# Side-chain replacements in a minibinder for a CENP-V/GFA domain

The starting design is an 85-residue minibinder that lays its first helix across a CENP-V/GFA domain-containing protein from Hypocreomycetidae, with its second helix adding peripheral contacts. All structures and outcomes described here are computed predictions, not measurements.

Target sequence: MATEEPKAEATYEAGCHCGYISLSVTLSPPLPEHEVLHCNCSICRRGGYLLVYPFHPKVTWHHDSEARVSRYEFNTKSRDHMFCPKCGASIGIDFKRFKPDKPYYGISVRQFNDVDLDSLKYKKFDGVNKMKPSGDLSGVENNAETGEPTSSGSQK

Starting design: SRYLRRRLRRLLRRQALLNDETFHHYYMQFVVENELPAAGGGRAIRLRAERARIRRILARLEAQKERNYRQILITQQQIRELENQ

Co-folded model of the target and the binder:
Amino acid sequence: MATEEPKAEATYEAGCHCGYISLSVTLSPPLPEHEVLHCNCSICRRGGYLLVYPFHPKVTWHHDSEARVSRYEFNTKSRDHMFCPKCGASIGIDFKRFKPDKPYYGISVRQFNDVDLDSLKYKKFDGVNKMKPSGDLSGVENNAETGEPTSSGSQK
Amino acid sequence: SRYLRRRLRRLLRRQALLNDETFHHYYMQFVVENELPAAGGGRAIRLRAERARIRRILARLEAQKERNYRQILITQQQIRELENQ
Repeated sequence: MATEEPKAEATYEAGCHCGYISLSVTLSPPLPEHEVLHCNCSICRRGGYLLVYPFHPKVTWHHDSEARVSRYEFNTKSRDHMFCPKCGASIGIDFKRFKPDKPYYGISVRQFNDVDLDSLKYKKFDGVNKMKPSGDLSGVENNAETGEPTSSGSQK
Repeated sequence: SRYLRRRLRRLLRRQALLNDETFHHYYMQFVVENELPAAGGGRAIRLRAERARIRRILARLEAQKERNYRQILITQQQIRELENQ
């Protein structure tokens, strides 16, 4: 018989706590075989990110949710950190402005419905040490009151 | 001083750009390494070549980040010394 096997994939429904943001994510391989990235850098730790990285065509936004998300940018402002403006749930990252020719997301599996987070395979990534200094290095743009530049703050 | 603070802002912006590219290549490495165990034939050869390319790029980026980071620390120290006068 043929030695080619189709890639297994699964589609996961996800959304915020209040329902305002809703999306489907298709992963190959499926969870839990699909490893989830657990980064310790400031934005990832504070947002509670547990990330998978689907390309844009593998994500379907429901009920105009792509327009509903609020977006936070910092540093190069090439990445949009998405969250629900109503309940605050962290959705993930849109890399389209950073890599527009083959865009991908980082989507937090914390927002996947009916997924046992304790059953997943995690790969830890030491963003604190590999991406130093961490934090918002462009602090000048975020310090409108004084106009003075700020160094990134402590992340501990 | 205005010069040192402007220099620090430039160094911090450059570090942020280097960090963005570094994370992207760690992501590409993560993807390639996840696909390799199931790959055979020509796809496996292409994936191994891509892994090698990513490793070379990461080595270059790490060296650039280290040099820039040292200048950040030096500039921060210079600012602290001036402000403690």

Binder Phe23, Tyr26, Tyr27 and Phe30 cover a largely hydrophobic target surface that includes Leu37, Tyr53, Phe125 and Met131. Nearby, binder Asp20 and Glu21 pair with target Arg79 and Lys99.

## The binding face of the first helix

Were the binder to take on H24W/P37R, the predicted result would be improved binding. Binder Trp24 gives up histidine's hydrogen bond to target Tyr104 but reaches target Phe95 and Lys102. Arg37 replaces a proline that had no lasting contact and forms a salt bridge with target Glu35. Removing proline may also steady the helix. Both replacements are carried forward as the running best.

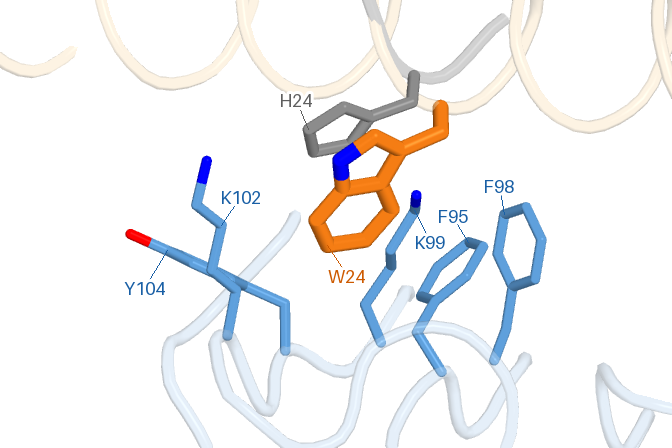
H24W, with the old side chain in gray, the new in orange, and target Phe95, Phe98, Lys99, Lys102 and Tyr104 in blue. Here and below, any dashes link polar atoms that lie close in one sampled model; the description keeps to bonds found in a majority of the models.

The computed outcome of F23W/M28L is a loss of binding. Binder Trp23 keeps target Met131 but leaves Phe125, while Leu28 only grazes target Tyr104, where methionine rested. Either new shape may fit less closely.

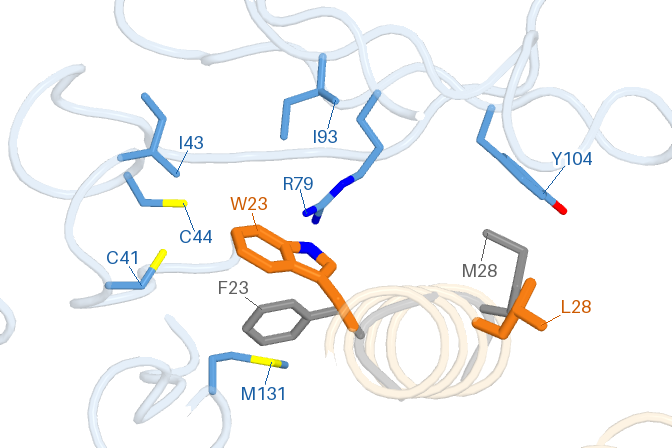
F23W/M28L near target Cys41, Cys44, Arg79, Tyr104 and Met131.

The D20F/V31F variant's affinity is estimated to be far lower than that of the running best. Binder Phe20 cannot reproduce aspartate's salt bridge to target Arg79 or its hydrogen bond to Thr76, a plausible cost. Binder position 31 also trades target Tyr53 and Tyr104 for Phe55.

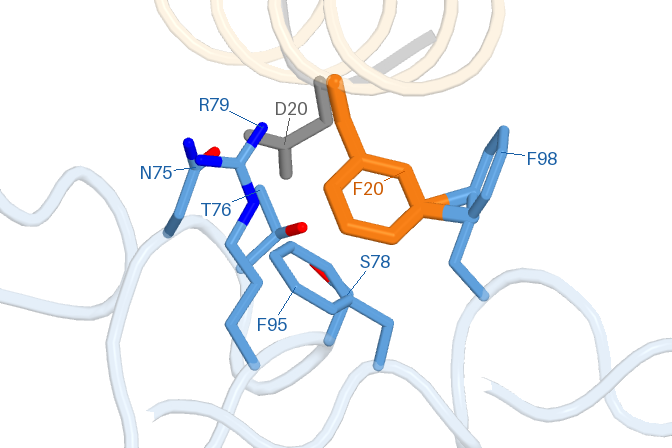
D20F beside target Thr76, Ser78, Arg79 and Phe98.

## The surface around target Leu37

In summary, M28E/F30M/Y69E is a large predicted setback. Binder Phe30 spans target Glu35, Val36, Leu37, Tyr53 and Lys123, whereas the flexible methionine retains only Tyr53. The glutamates largely surrender packing against target Tyr104, Lys132 and Pro133, and the binder shifts.

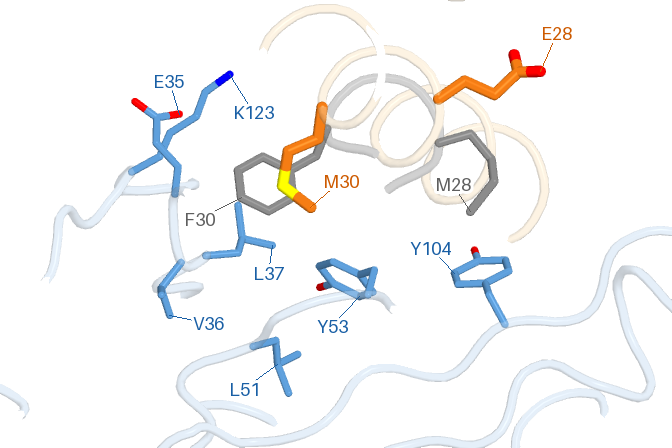
F30M and M28E with target Glu35, Leu37, Tyr53, Tyr104 and Lys123.

In the E21Q/F30I/N34Y variant, modelled recognition of the target is far poorer than in the running best. Binder Ile30 touches only target Lys123, and the neutral Gln21 loses the salt bridge to target Lys99. Binder Tyr34 exchanges asparagine's hydrogen bonds with target His34 and the Glu35 backbone for one with target Glu33.

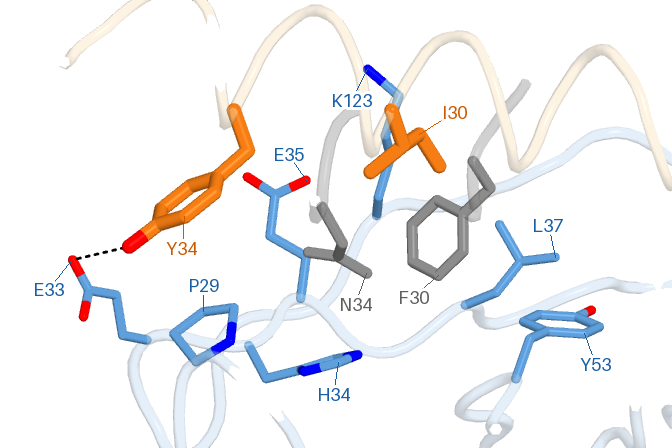
F30I and N34Y with target Pro29, Glu33, His34, Glu35 and Lys123.

The E21F/F30D/E33V variant is expected to lose much of its affinity. Binder Asp30 pairs with target Lys123, but abandons the ring's packing and brings a negative charge close to target Glu35. Binder Phe21 cannot pair with target Lys99, and Val33 removes an already marginal contact.

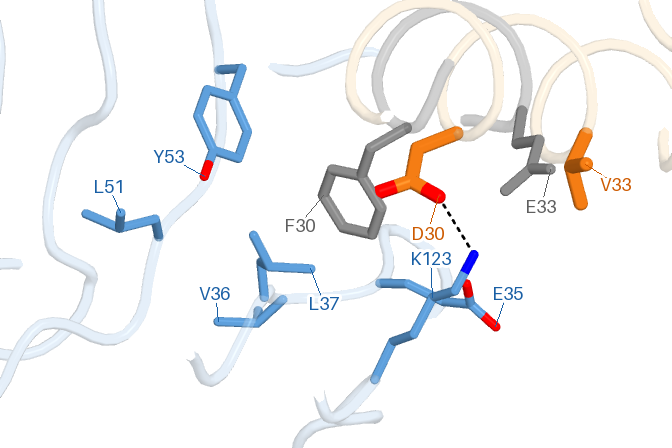
F30D and E33V near target Glu35, Leu37, Tyr53 and Lys123.

Were the binder to adopt N19V/F30I, the predicted result would be a large loss of binding. Binder Val19 still rests against target Met131, but Ile30 keeps only target Leu37 as the binder moves. A short, branched side chain seems unable to cover the same area as a ring.

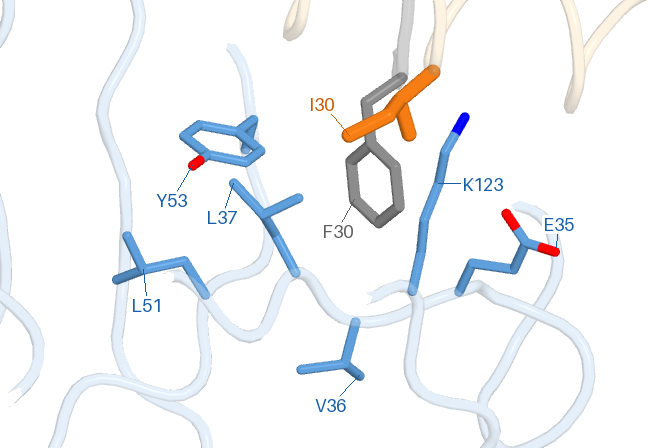
F30I among target Glu35, Val36, Leu37, Tyr53 and Lys123.

The modelled outcome of E21M/Y26W/E35L is a large loss of binding. Binder Trp26 stays on target Phe125 and reaches Leu37 and Lys123, but loses tyrosine's hydrogen bond to target Lys130. Binder Met21 forfeits the salt bridge to target Lys99, while binder position 35 remains peripheral.

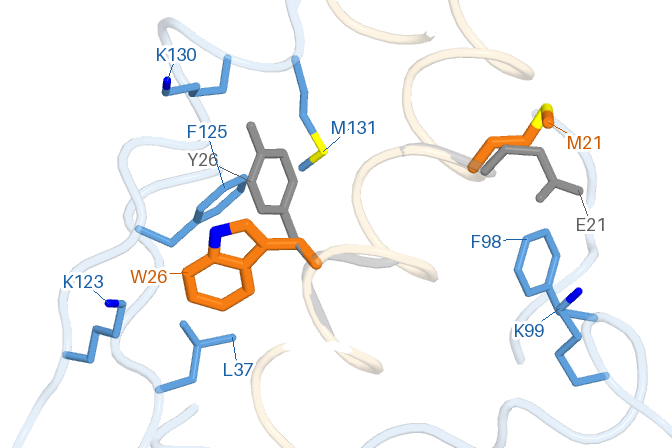
Y26W and E21M with target Phe98, Lys99, Phe125 and Lys130.

## The target loops bearing Arg79 and Tyr104

The R13E/D20G/R37E variant's affinity is estimated to fall far below that of the running best. Binder Gly20 has no side chain to engage target Thr76 and Arg79, and may loosen the helix. Reversing the charge at binder position 37 removes the bridge to target Glu35, while binder Glu13 only brushes the target.

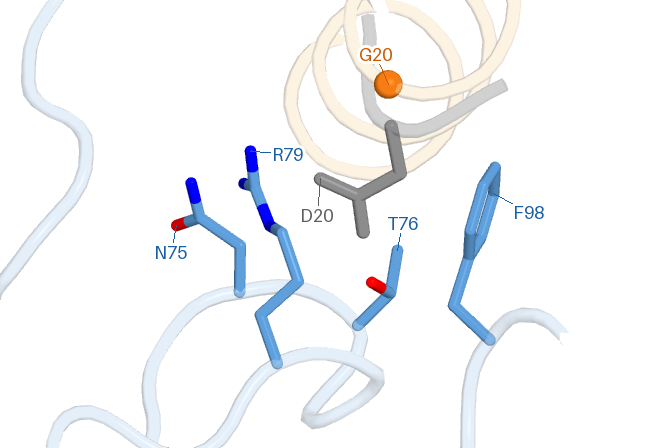
D20G beside target Asn75, Thr76, Arg79 and Phe98.

In summary, D20K/F23S/N34K is a large predicted setback. The binder cannot be placed reliably, so no new contacts explain the result. Plausibly, binder Lys20 repels target Arg79, aspartate's former partner, and Ser23 is too small and polar to replace a packed ring.

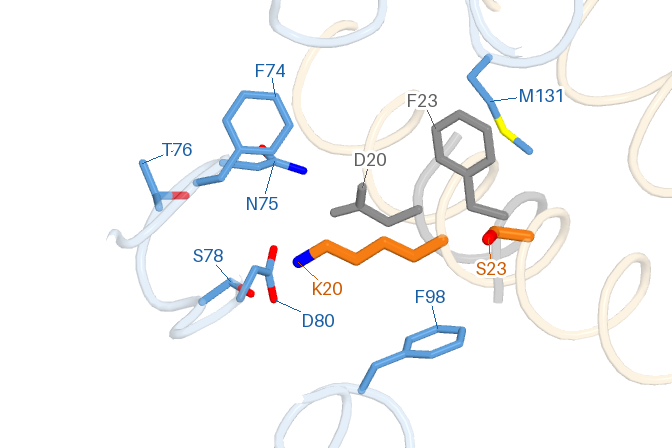
D20K and F23S with target Thr76, Ser78, Phe98 and Met131.

In the L17I/W24H/Y27V variant, predicted recognition is greatly improved over the running best. The restored binder His24 regains its hydrogen bond to target Tyr104. Binder Val27 keeps target Tyr53 and trades Leu37 and Phe95 for Tyr104, while binder Ile17 nearly leaves target Thr76. Binder Asn19 and Asp20 recover hydrogen bonds to the target's Met131 backbone and Ser78, respectively. Smaller side chains may let the helix seat better, although no replacement is tested alone. All three join Arg37 in the new running best.

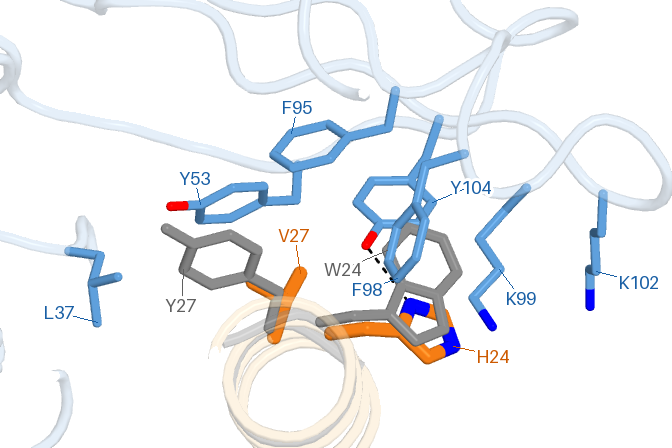
W24H and Y27V with target Leu37, Tyr53, Phe95, Phe98 and Tyr104.

The D20L/F30Y/R37M variant is expected to lose affinity. Binder Tyr30 preserves much of the ring's packing and adds hydrogen bonds to the target backbone at Glu35 and Leu51. However, binder Leu20 and Met37 drop the salt bridges to target Arg79 and Glu35, which may outweigh those additions.

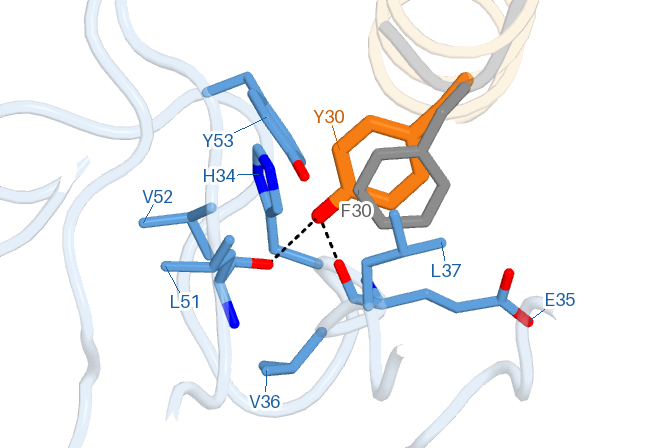
F30Y among target Glu35, Leu37, Leu51 and Tyr53.

Were the binder to take on N19F/H24E/M28D, the computed result would be weaker binding. Binder Phe19 packs more widely but loses the hydrogen bond to the target's Met131 backbone. Binder Glu24 and Asp28 pair with target Arg79 and Lys99, and the aspartate takes over histidine's bond to target Tyr104. The binder shifts and its Gln15 lets go of target Lys132 and Pro133, so the new pairs may come at the expense of overall fit.

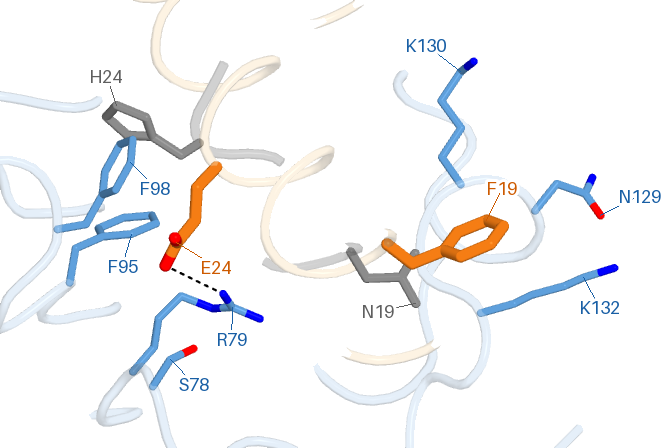
N19F and H24E with target Arg79, Phe98, Lys130 and Lys132.

## The target strand bearing Lys123 and Phe125

The predicted outcome of T22Y/F30H/R46A is no real change in binding. Binder His30 keeps a ring against target Glu35 and Tyr53 and hydrogen-bonds to the former's backbone, perhaps offsetting its narrower packing. Binder position 22 moves from target Met131 to Phe125, and binder Ala46 loses a salt bridge to target Glu4. These replacements are not carried forward.

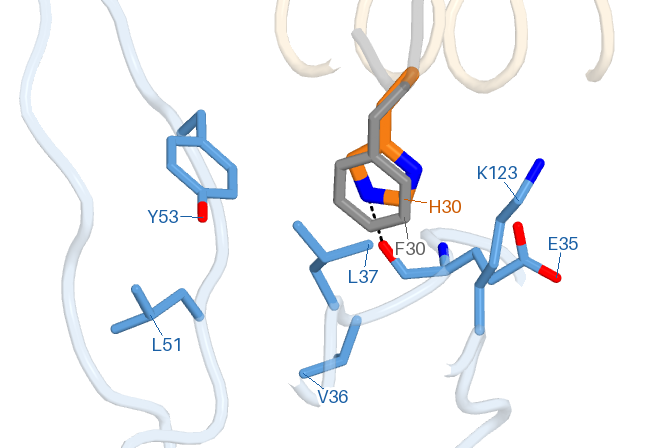
F30H among target Glu35, Leu37, Tyr53 and Lys123.

The Y26L/R37A variant's affinity is estimated to be far lower than that of the running best. Binder Leu26 retains target Phe125 but, unlike tyrosine, misses Lys130 and Met131. Binder Ala37 loses arginine's contacts with target Glu33 and Glu35, including the salt bridge. Both losses may contribute.

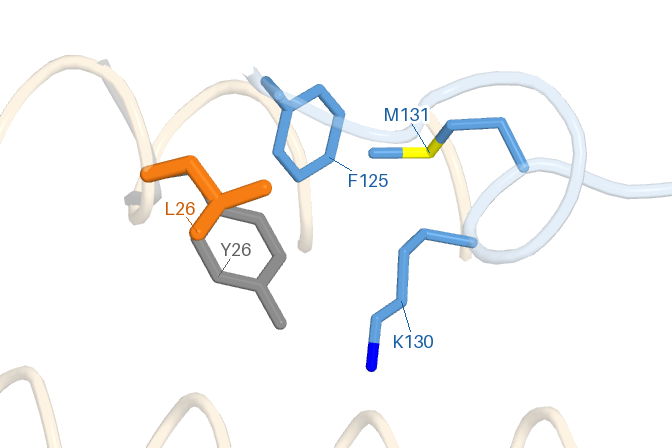
Y26L beside target Phe125, Lys130 and Met131.

## The whole interface

The overall best design carries L17I/Y27V/P37R relative to the start and is predicted to bind far better, with a confidently modelled interface.

Final design: SRYLRRRLRRLLRRQAILNDETFHHYVMQFVVENELRAAGGGRAIRLRAERARIRRILARLEAQKERNYRQILITQQQIRELENQ

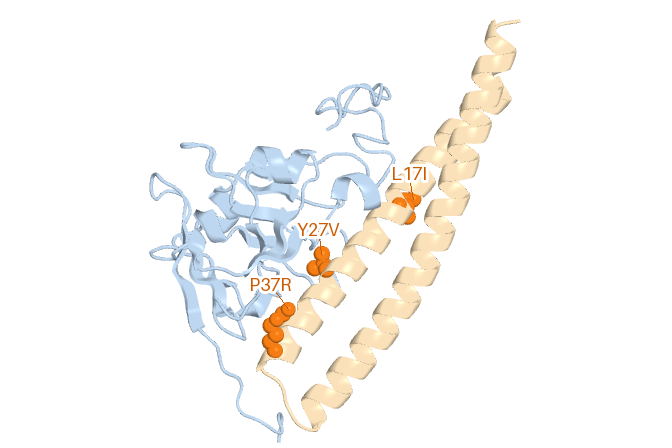
The final complex, with the target in pale blue, the binder in pale orange and side chains that differ from the start as orange spheres.

Because replacements always come in groups, preferences at single positions are inferences. The predictions favor a binder helix with an aromatic core: Phe23 and Tyr26 against target Phe125 and Met131, and a flat ring at binder position 30 against target Tyr53. Phenylalanine suits that site, and histidine appears tolerated. Beside target Tyr104, the compact binder pair His24 and Val27 is favored over tryptophan and tyrosine.

Around this core, the predictions favor complementary charges, with binder Asp20, Glu21 and Arg37 facing target Arg79, Lys99 and Glu35, respectively, and binder Asn19 and Asn34 bonding to the target backbone. They argue against removing or reversing those charges, resizing the binder's rings at positions 23 and 26, or placing an aliphatic or acidic side chain at position 30.